Designing a nanobody against a CRAL/TRIO N-terminal domain-containing protein

The site on this CRAL/TRIO N-terminal domain-containing protein from Rhizoclosmatium globosum posed a mixed chemical problem. Its largely helical surface set aromatic rings among amides and charges, so a binder had to cover greasy side chains without stranding their polar neighbours.

Target sequence: MTPDQQKRIDDLRAEVPSLISSLRNVTPEESQWLHQWASEERLTEFLEISEWDSWAASFKLKQTLQWRKEFGLQTKMTPAVRGLDYAC

Starting nanobody: QVQLVESGGGVVQAGGSLRLSCAASGSSFRIITMAWYRQAPGNVRRLVAAIFVSDGSANYEDSVRGRFTISRDNAENTVSLQMNSLKPEDTAIYYCNVFYRDLDEGEGGESWGQGTQVTVSS

Structure prediction before any mutation:
């Protein structure tokens, strides 16, 4: 992990509250578990699949947060986003 | 599955304009976002512009803001990218992208177009 990569992770993590608040029809309970879901490890994976493009990573993160809110946690995803599902 | 058909690429002189179009087709899906990516020679594919279907909000890469406009037609499931004041650095293969919900399976999905070449000569 380079210092530049760590900065991009930190910047994306700082965006998470605004990404969640921008989602349509999010309840306080949904907001809480979306915040918990968006761990540093998951943020790192969004950056990796986006070729470390911070703006593209932020966009894909928002797409995934909206989808997880609509389908709930643990809902299966297509191969293109399956690697971002951390269901245990 | 959602299939995408792109059109509108070509060769244009710097300062010119092009309009890309992408139509989504398939059954039993709900689109969440429509987007355009581009890939210049020797580079990775990068997001250029995106639009969220739920509220119509549009987002742009800084280098194209004010020059490119993304828009969609809800009735046709079509997204367009109007590219004005084109520069040689805009030369790339442009890809349409759709992120969607599969209504039969309840899963999320992502589809890519075949790509359309845009070449801006100086």
């Amino acid at each position: 992990m380079t210092p530049d990569q760590q900065k991009r992770i930190d910047d994306l993590r700082a965006e998470v509250p605004s990404l969640i608040s921008s989602l349509r029809n999010v309840t306080p309970e949904e907001s809480q578990w979306l915040h918990q879901w968006a761990s540093e490890e998951r943020l790192t994976e969004f950056l990796e699949i986006s070729e470390w493009d911070s703006w593209a990573a932020s966009f894909k993160l928002k797409q995934t947060l909206q989808w997880r809110k609509e389908f709930g946690l643990q809902t299966k995803m297509t191969p293109a986003v399956r690697g971002l599902d951390y269901a245990c | 599955q959602v299939q995408l058909v792109e059109s509108g690429g070509g060769v244009v002189q710097a300062g010119g304009s092009l309009r890309l179009s992408c139509a989504a087709s398939g059954s039993s899906f709900r689109i969440i976002t429509m987007a355009w990516y581009r890939q210049a020679p020797g580079n990775v594919r990068r997001l250029v512009a995106a639009i969220f279907v739920s509220d119509g909000s549009a987002n742009y890469e800084d280098s194209v803001r004010g020059r490119f406009t993304i828009s969609r037609d809800n009735a046709e499931n079509t997204v367009s990218l109007q590219m004005n004041s084109l520069k040689p650095e805009d030369t790339a293969i442009y890809y349409c992208n759709v992120f969607y919900r599969d209504l039969d399976e309840g899963e999320g999905g992502e589809s890519w177009g075949q790509g359309t070449q845009v070449t801006v000569s100086s």

All structures and binding outcomes here were computed, and none was measured. Numbering runs sequentially along each chain, not by an antibody scheme. Mutations were made in the incumbent, the best nanobody so far, beginning with a design that had no reliable modelled pose.

Trial 1. A50Y+F52E+F99R changed two CDR2 residues and one in CDR3, none with assignable contacts. Predicted affinity fell, and the starting design stayed. The variant also lacked a dependable pose, so contacts could not explain the result.

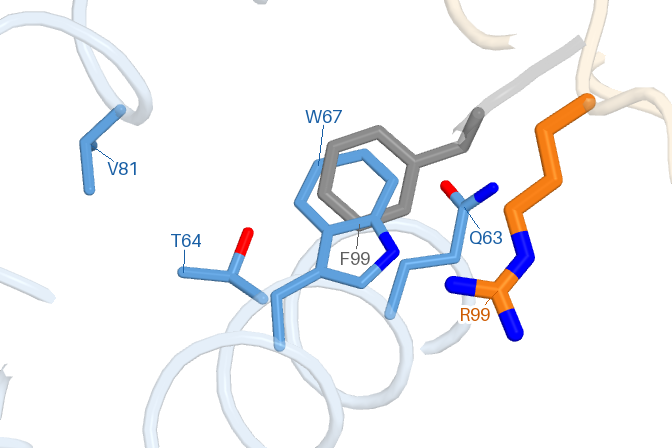
F99R near target Gln63, Thr64, Trp67 and Val81, with the old side chain gray, the new one orange and target residues blue. In every panel, a dashed line is a polar contact in that particular model; some don't hold up in repeat predictions, and the text doesn't count them.

Trial 2. F52L+R101K+G106L altered CDR2 and CDR3, again at residues with no known partners. This was a poorer predicted binder and was dropped. Its placement remained uncertain, leaving the cause unclear.

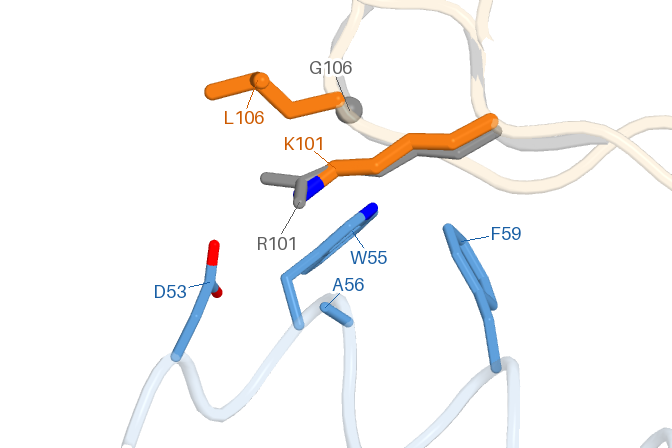
R101K+G106L near target Asp53, Trp55 and Phe59, with the old binder laid onto the new pose.

Trial 3. G108P replaced a CDR3 glycine whose contacts were undefined. Predicted affinity rose sharply, making this the incumbent. A credible pose appeared, with binder Pro108 against target Trp67. Proline probably restrained the loop while offering its ring to the indole.

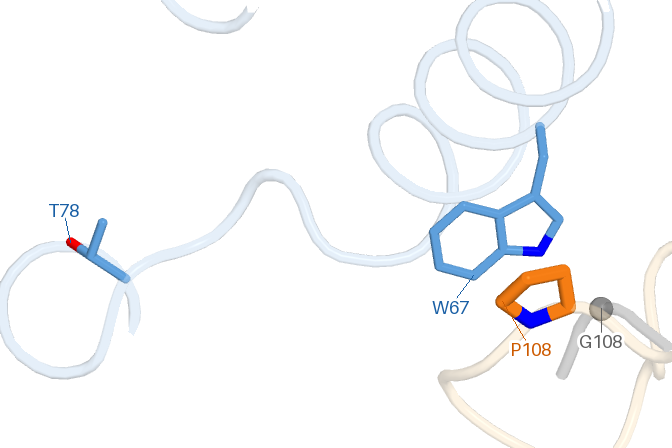
G108P beside target Trp67 and Thr78.

Trial 4. R101E reversed the charge of a CDR3 arginine that lay against target Trp67 and Gln74 and hydrogen-bonded to Gln74 and the Glu70 backbone. Predicted binding was reduced, so arginine stayed. The glutamate hydrogen-bonded to target Trp67 and touched both it and Phe71, apparently too little compensation in this background for the arginine's bonds.

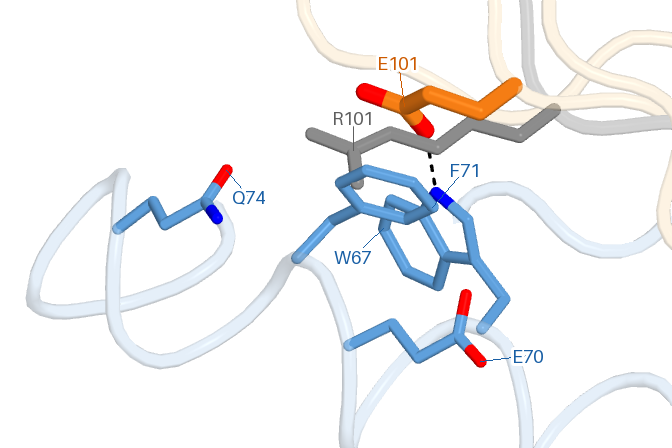
R101E among target Trp67, Glu70, Phe71 and Gln74.

Trial 5. A35S added a hydroxyl to a CDR1 alanine with no consistent target contact. The mutation was expected to help and was kept. The serine only grazed target Phe59, which hardly explained the gain.

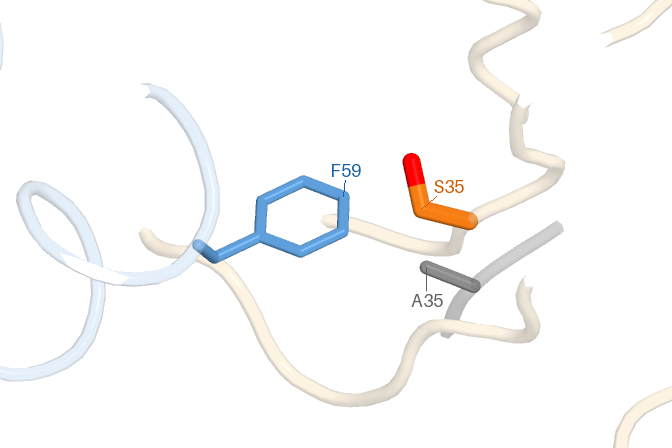
A35S beside target Phe59.

Trial 6. R101E+E105R+G109A changed three CDR3 residues. Binder Arg101 had touched target Trp67 and Glu70, bonding to the latter's backbone; binder Glu105 had brushed target Phe71, and binder Gly109 had no steady partner. Predicted binding improved, and all three were carried forward. Binder Glu101 hydrogen-bonded to target Trp67 and rested on Phe71, while the other two new residues made no lasting contact. Binder Arg30 and Ile32 also reached target Phe71, and binder Ser54 bonded to target Gln66. Since R101E had lost on its own, the accompanying mutations or the earlier A35S probably mattered, but none could be credited individually.

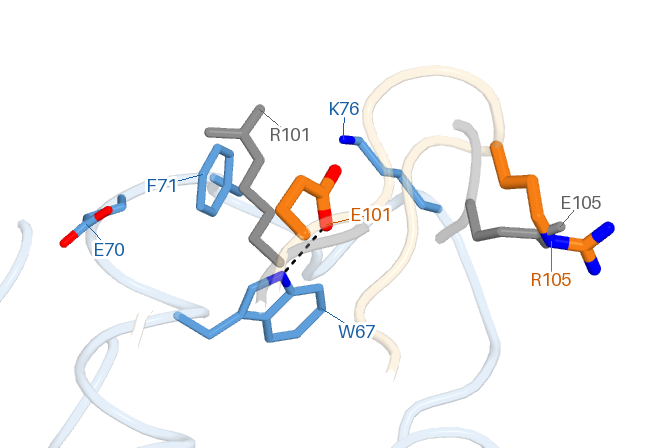
R101E+E105R near target Trp67, Glu70, Phe71 and Lys76.

Trial 7. F52Q put an amide in place of the CDR2 ring that sat against target Phe59, Lys62 and Gln63. Predicted affinity fell steeply, and the incumbent stood. No reliable pose remained, suggesting that glutamine could not replace the ring's broad nonpolar surface.

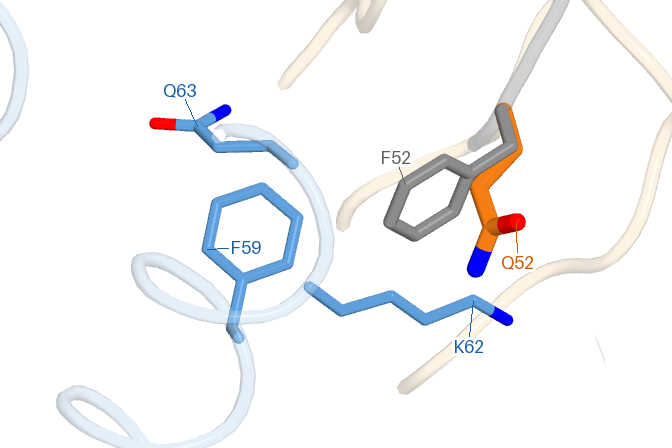
F52Q near target Phe59, Lys62 and Gln63, with the variant laid onto the earlier design's pose.

Trial 8. E101K replaced the glutamate that bonded to target Trp67 and touched Phe71. The variant was a much poorer predicted binder and was discarded. Lysine touched both rings without the hydrogen bond. Binder Thr33 and Leu47 gained packing on target Gln63 and Ala56, respectively, but binder Arg30 and Ile32 left target Phe71, and the isoleucine also left target Gln66. A likely factor was that lysine cannot accept a hydrogen bond from the indole NH.

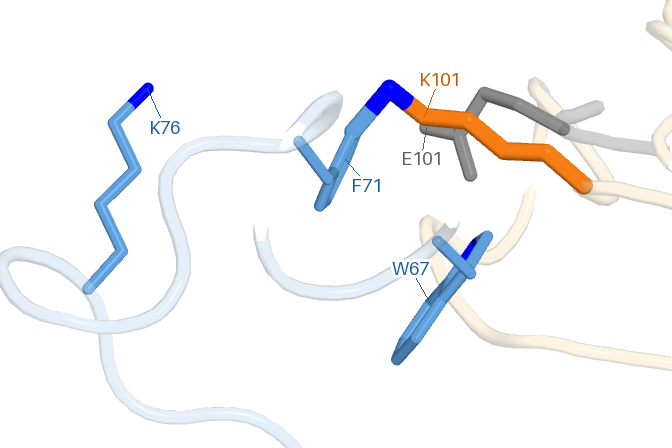
E101K near target Trp67, Phe71 and Lys76.

Trial 9. E101I put a branched hydrocarbon where that glutamate met target Trp67 and Phe71. Predicted binding was greatly reduced, so glutamate stayed. Isoleucine leaned on target Trp67 and Glu70, and binder Arg30 formed a salt bridge with the latter. However, binder Arg30 and Ile32 lost target Phe71, and binder Ser54 lost its bond to target Gln66. The new contacts seemingly could not replace that network or the indole bond.

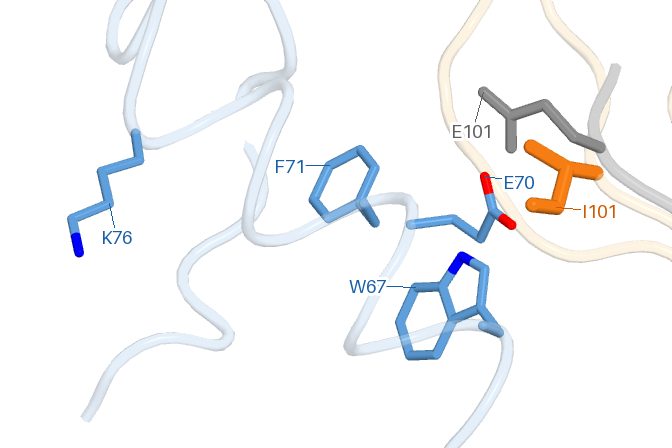
E101I near target Trp67, Glu70, Phe71 and Lys76.

Trial 10. T33F enlarged a CDR1 threonine that touched target Phe59 and hydrogen-bonded to Gln63. The mutation was expected to hurt and was not kept. Phenylalanine contacted target Phe59, Lys60 and Gln63 in a different pose, without the hydrogen bond. Its bulk probably forced the rearrangement.

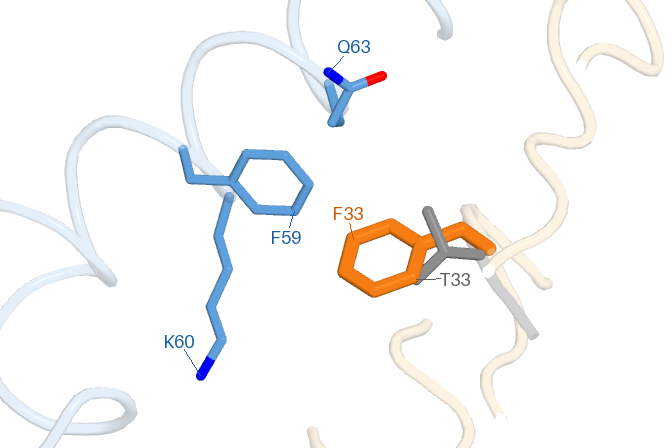
T33F near target Phe59, Lys60 and Gln63, with the old binder laid onto the new pose.

Trial 11. T33S+L103F+P108S changed that same threonine, a CDR3 leucine that skimmed target Phe71, and the proline on target Trp67. Predicted affinity fell, leaving the incumbent in place. Binder Ser33 kept the bond to target Gln63 but lost Phe59; binder Phe103 and Ser108 lay against target Phe71 and Trp67, respectively. Binder Phe99 gained target Thr64, while binder Ser54 lost its bond to target Gln66. Losing threonine's methyl or proline's rigidity may have contributed, though neither was isolated.

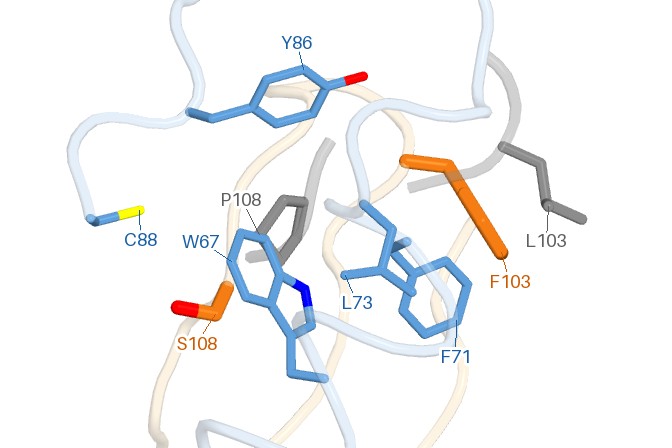
L103F+P108S near target Trp67, Phe71, Leu73 and Tyr86.

Trial 12. T33N substituted an amide for the threonine contacting target Phe59 and Gln63. Predicted binding was severely reduced, and threonine was retained. The complex could no longer be placed reliably. Polarity alone seemed insufficient, perhaps because the position needed threonine's compact pairing of hydroxyl and methyl.

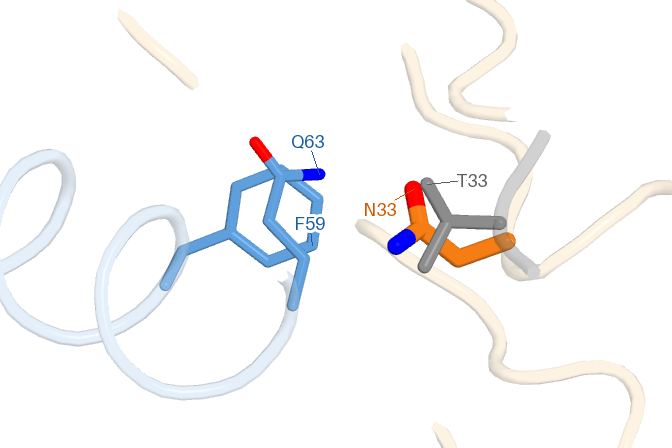
T33N beside target Phe59 and Gln63.

Trial 13. E101Y introduced a phenol where glutamate bonded to target Trp67 and touched Phe71. This gave a poorer predicted binder, which was set aside. Tyrosine met both rings without the hydrogen bond; binder Thr33 gained packing on target Gln63, and binder Ile32 lost target Phe71. Aromatic contact may have made the loss milder than with lysine or isoleucine.

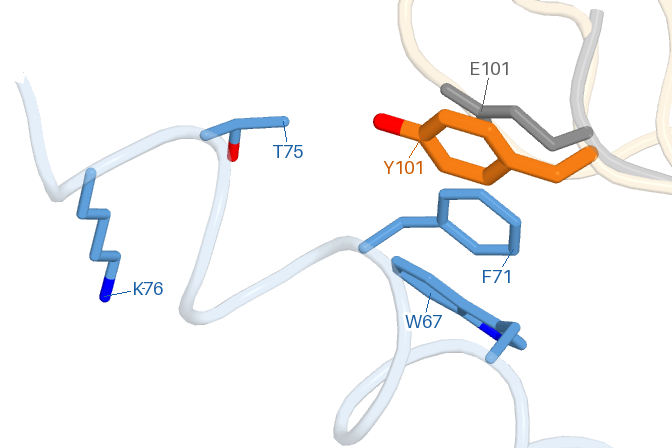
E101Y near target Trp67, Phe71, Thr75 and Lys76.

Trial 14. F52Y+D55R+F99W changed the CDR2 ring on target Phe59, Lys62 and Gln63, the CDR2 aspartate against target Arg24, and the CDR3 ring on target Gln63 and Trp67. Together they were expected to hurt badly, and none was kept. No trustworthy pose emerged. Crowding by larger rings or repulsion between arginines was plausible, but the effects could not be separated.

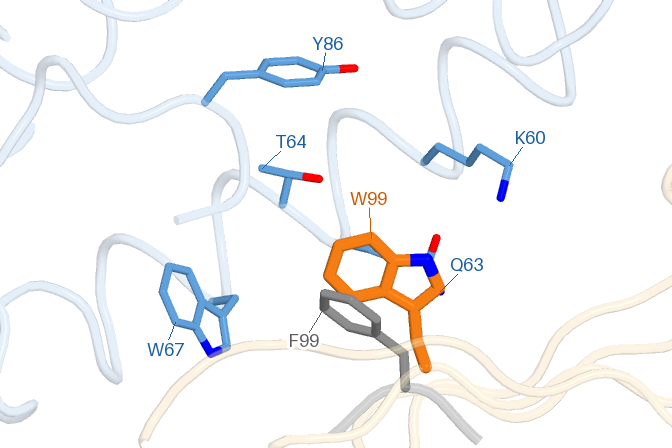
F99W near target Lys60, Gln63, Thr64 and Trp67.

Trial 15. E101L exchanged the glutamate at target Trp67 and Phe71 for a nonpolar residue of similar size. Predicted affinity fell far below the incumbent's, and leucine was rejected. It touched only target Phe71, the pose shifted, and binder Arg30 and Ile32 lost that ring. This again suggested that, in this background, the indole hydrogen bond helped align the loops.

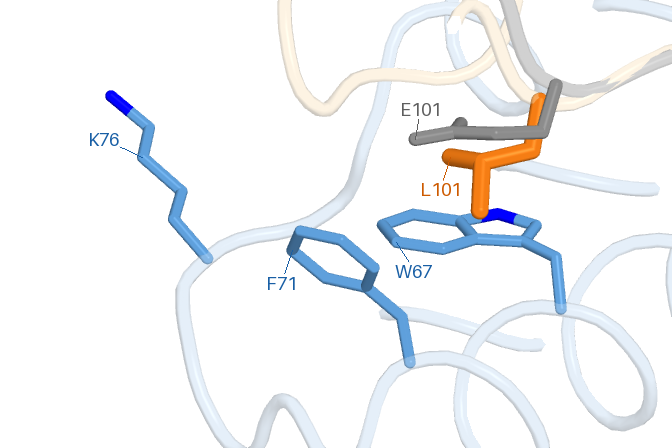
E101L near target Trp67, Phe71 and Lys76.

Trial 16. P108V replaced the CDR3 proline resting on target Trp67. The result was a far poorer predicted binder, so proline stayed. As with the original glycine, there was no dependable pose. Serine had preserved one in trial 11, so valine's branching may have added a penalty beyond the lost rigidity.

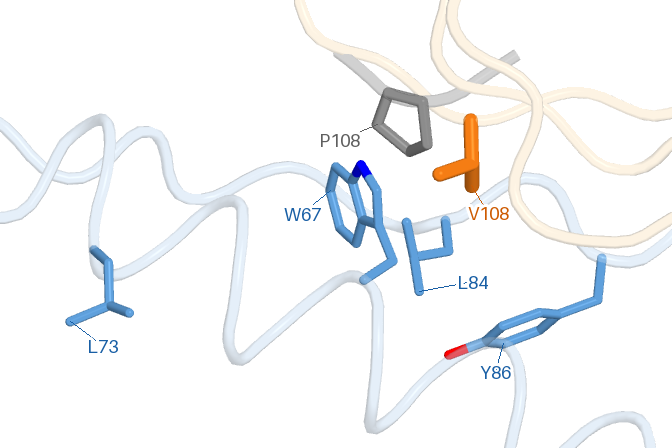
P108V near target Trp67, Leu73, Leu84 and Tyr86.

The best design was that of trial 6, carrying A35S+R101E+E105R+G108P+G109A. It was a far better predicted binder than the start, with a confidently modelled interface.

Final sequence: QVQLVESGGGVVQAGGSLRLSCAASGSSFRIITMSWYRQAPGNVRRLVAAIFVSDGSANYEDSVRGRFTISRDNAENTVSLQMNSLKPEDTAIYYCNVFYEDLDRGEPAESWGQGTQVTVSS

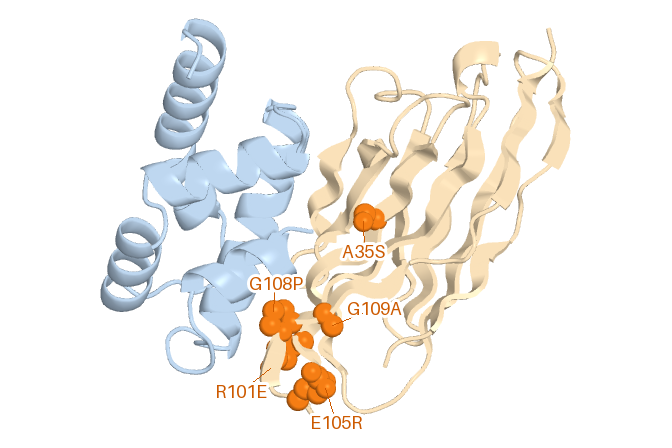
The final complex, with the target pale blue, the binder pale orange and side chains that differ from the start as orange spheres.

The predictions favored covering the target's aromatic rings while satisfying nearby polar groups. Around target Trp67 and Phe71, that meant a rigid proline at binder position 108 and a hydrogen-bond-accepting glutamate at 101, supported by binder Arg30, Ile32 and Phe99. The glutamate prevailed only alongside A35S, E105R and G109A. Around target Phe59 and Gln63, the preference was for a phenyl ring at binder position 52 and threonine's hydroxyl and methyl at 33. The framework supplied contacts that were never varied: binder Arg46 formed a salt bridge with target Asp53, and binder Leu47 and Glu61 lay against target Trp55.

In the binder, the predictions argued against glutamine at 52, phenylalanine or asparagine at 33, valine at 108, and lysine or hydrophobic replacements for Glu101. Even beside aromatic rings, they favored a well-placed hydrogen bond over a greasier side chain.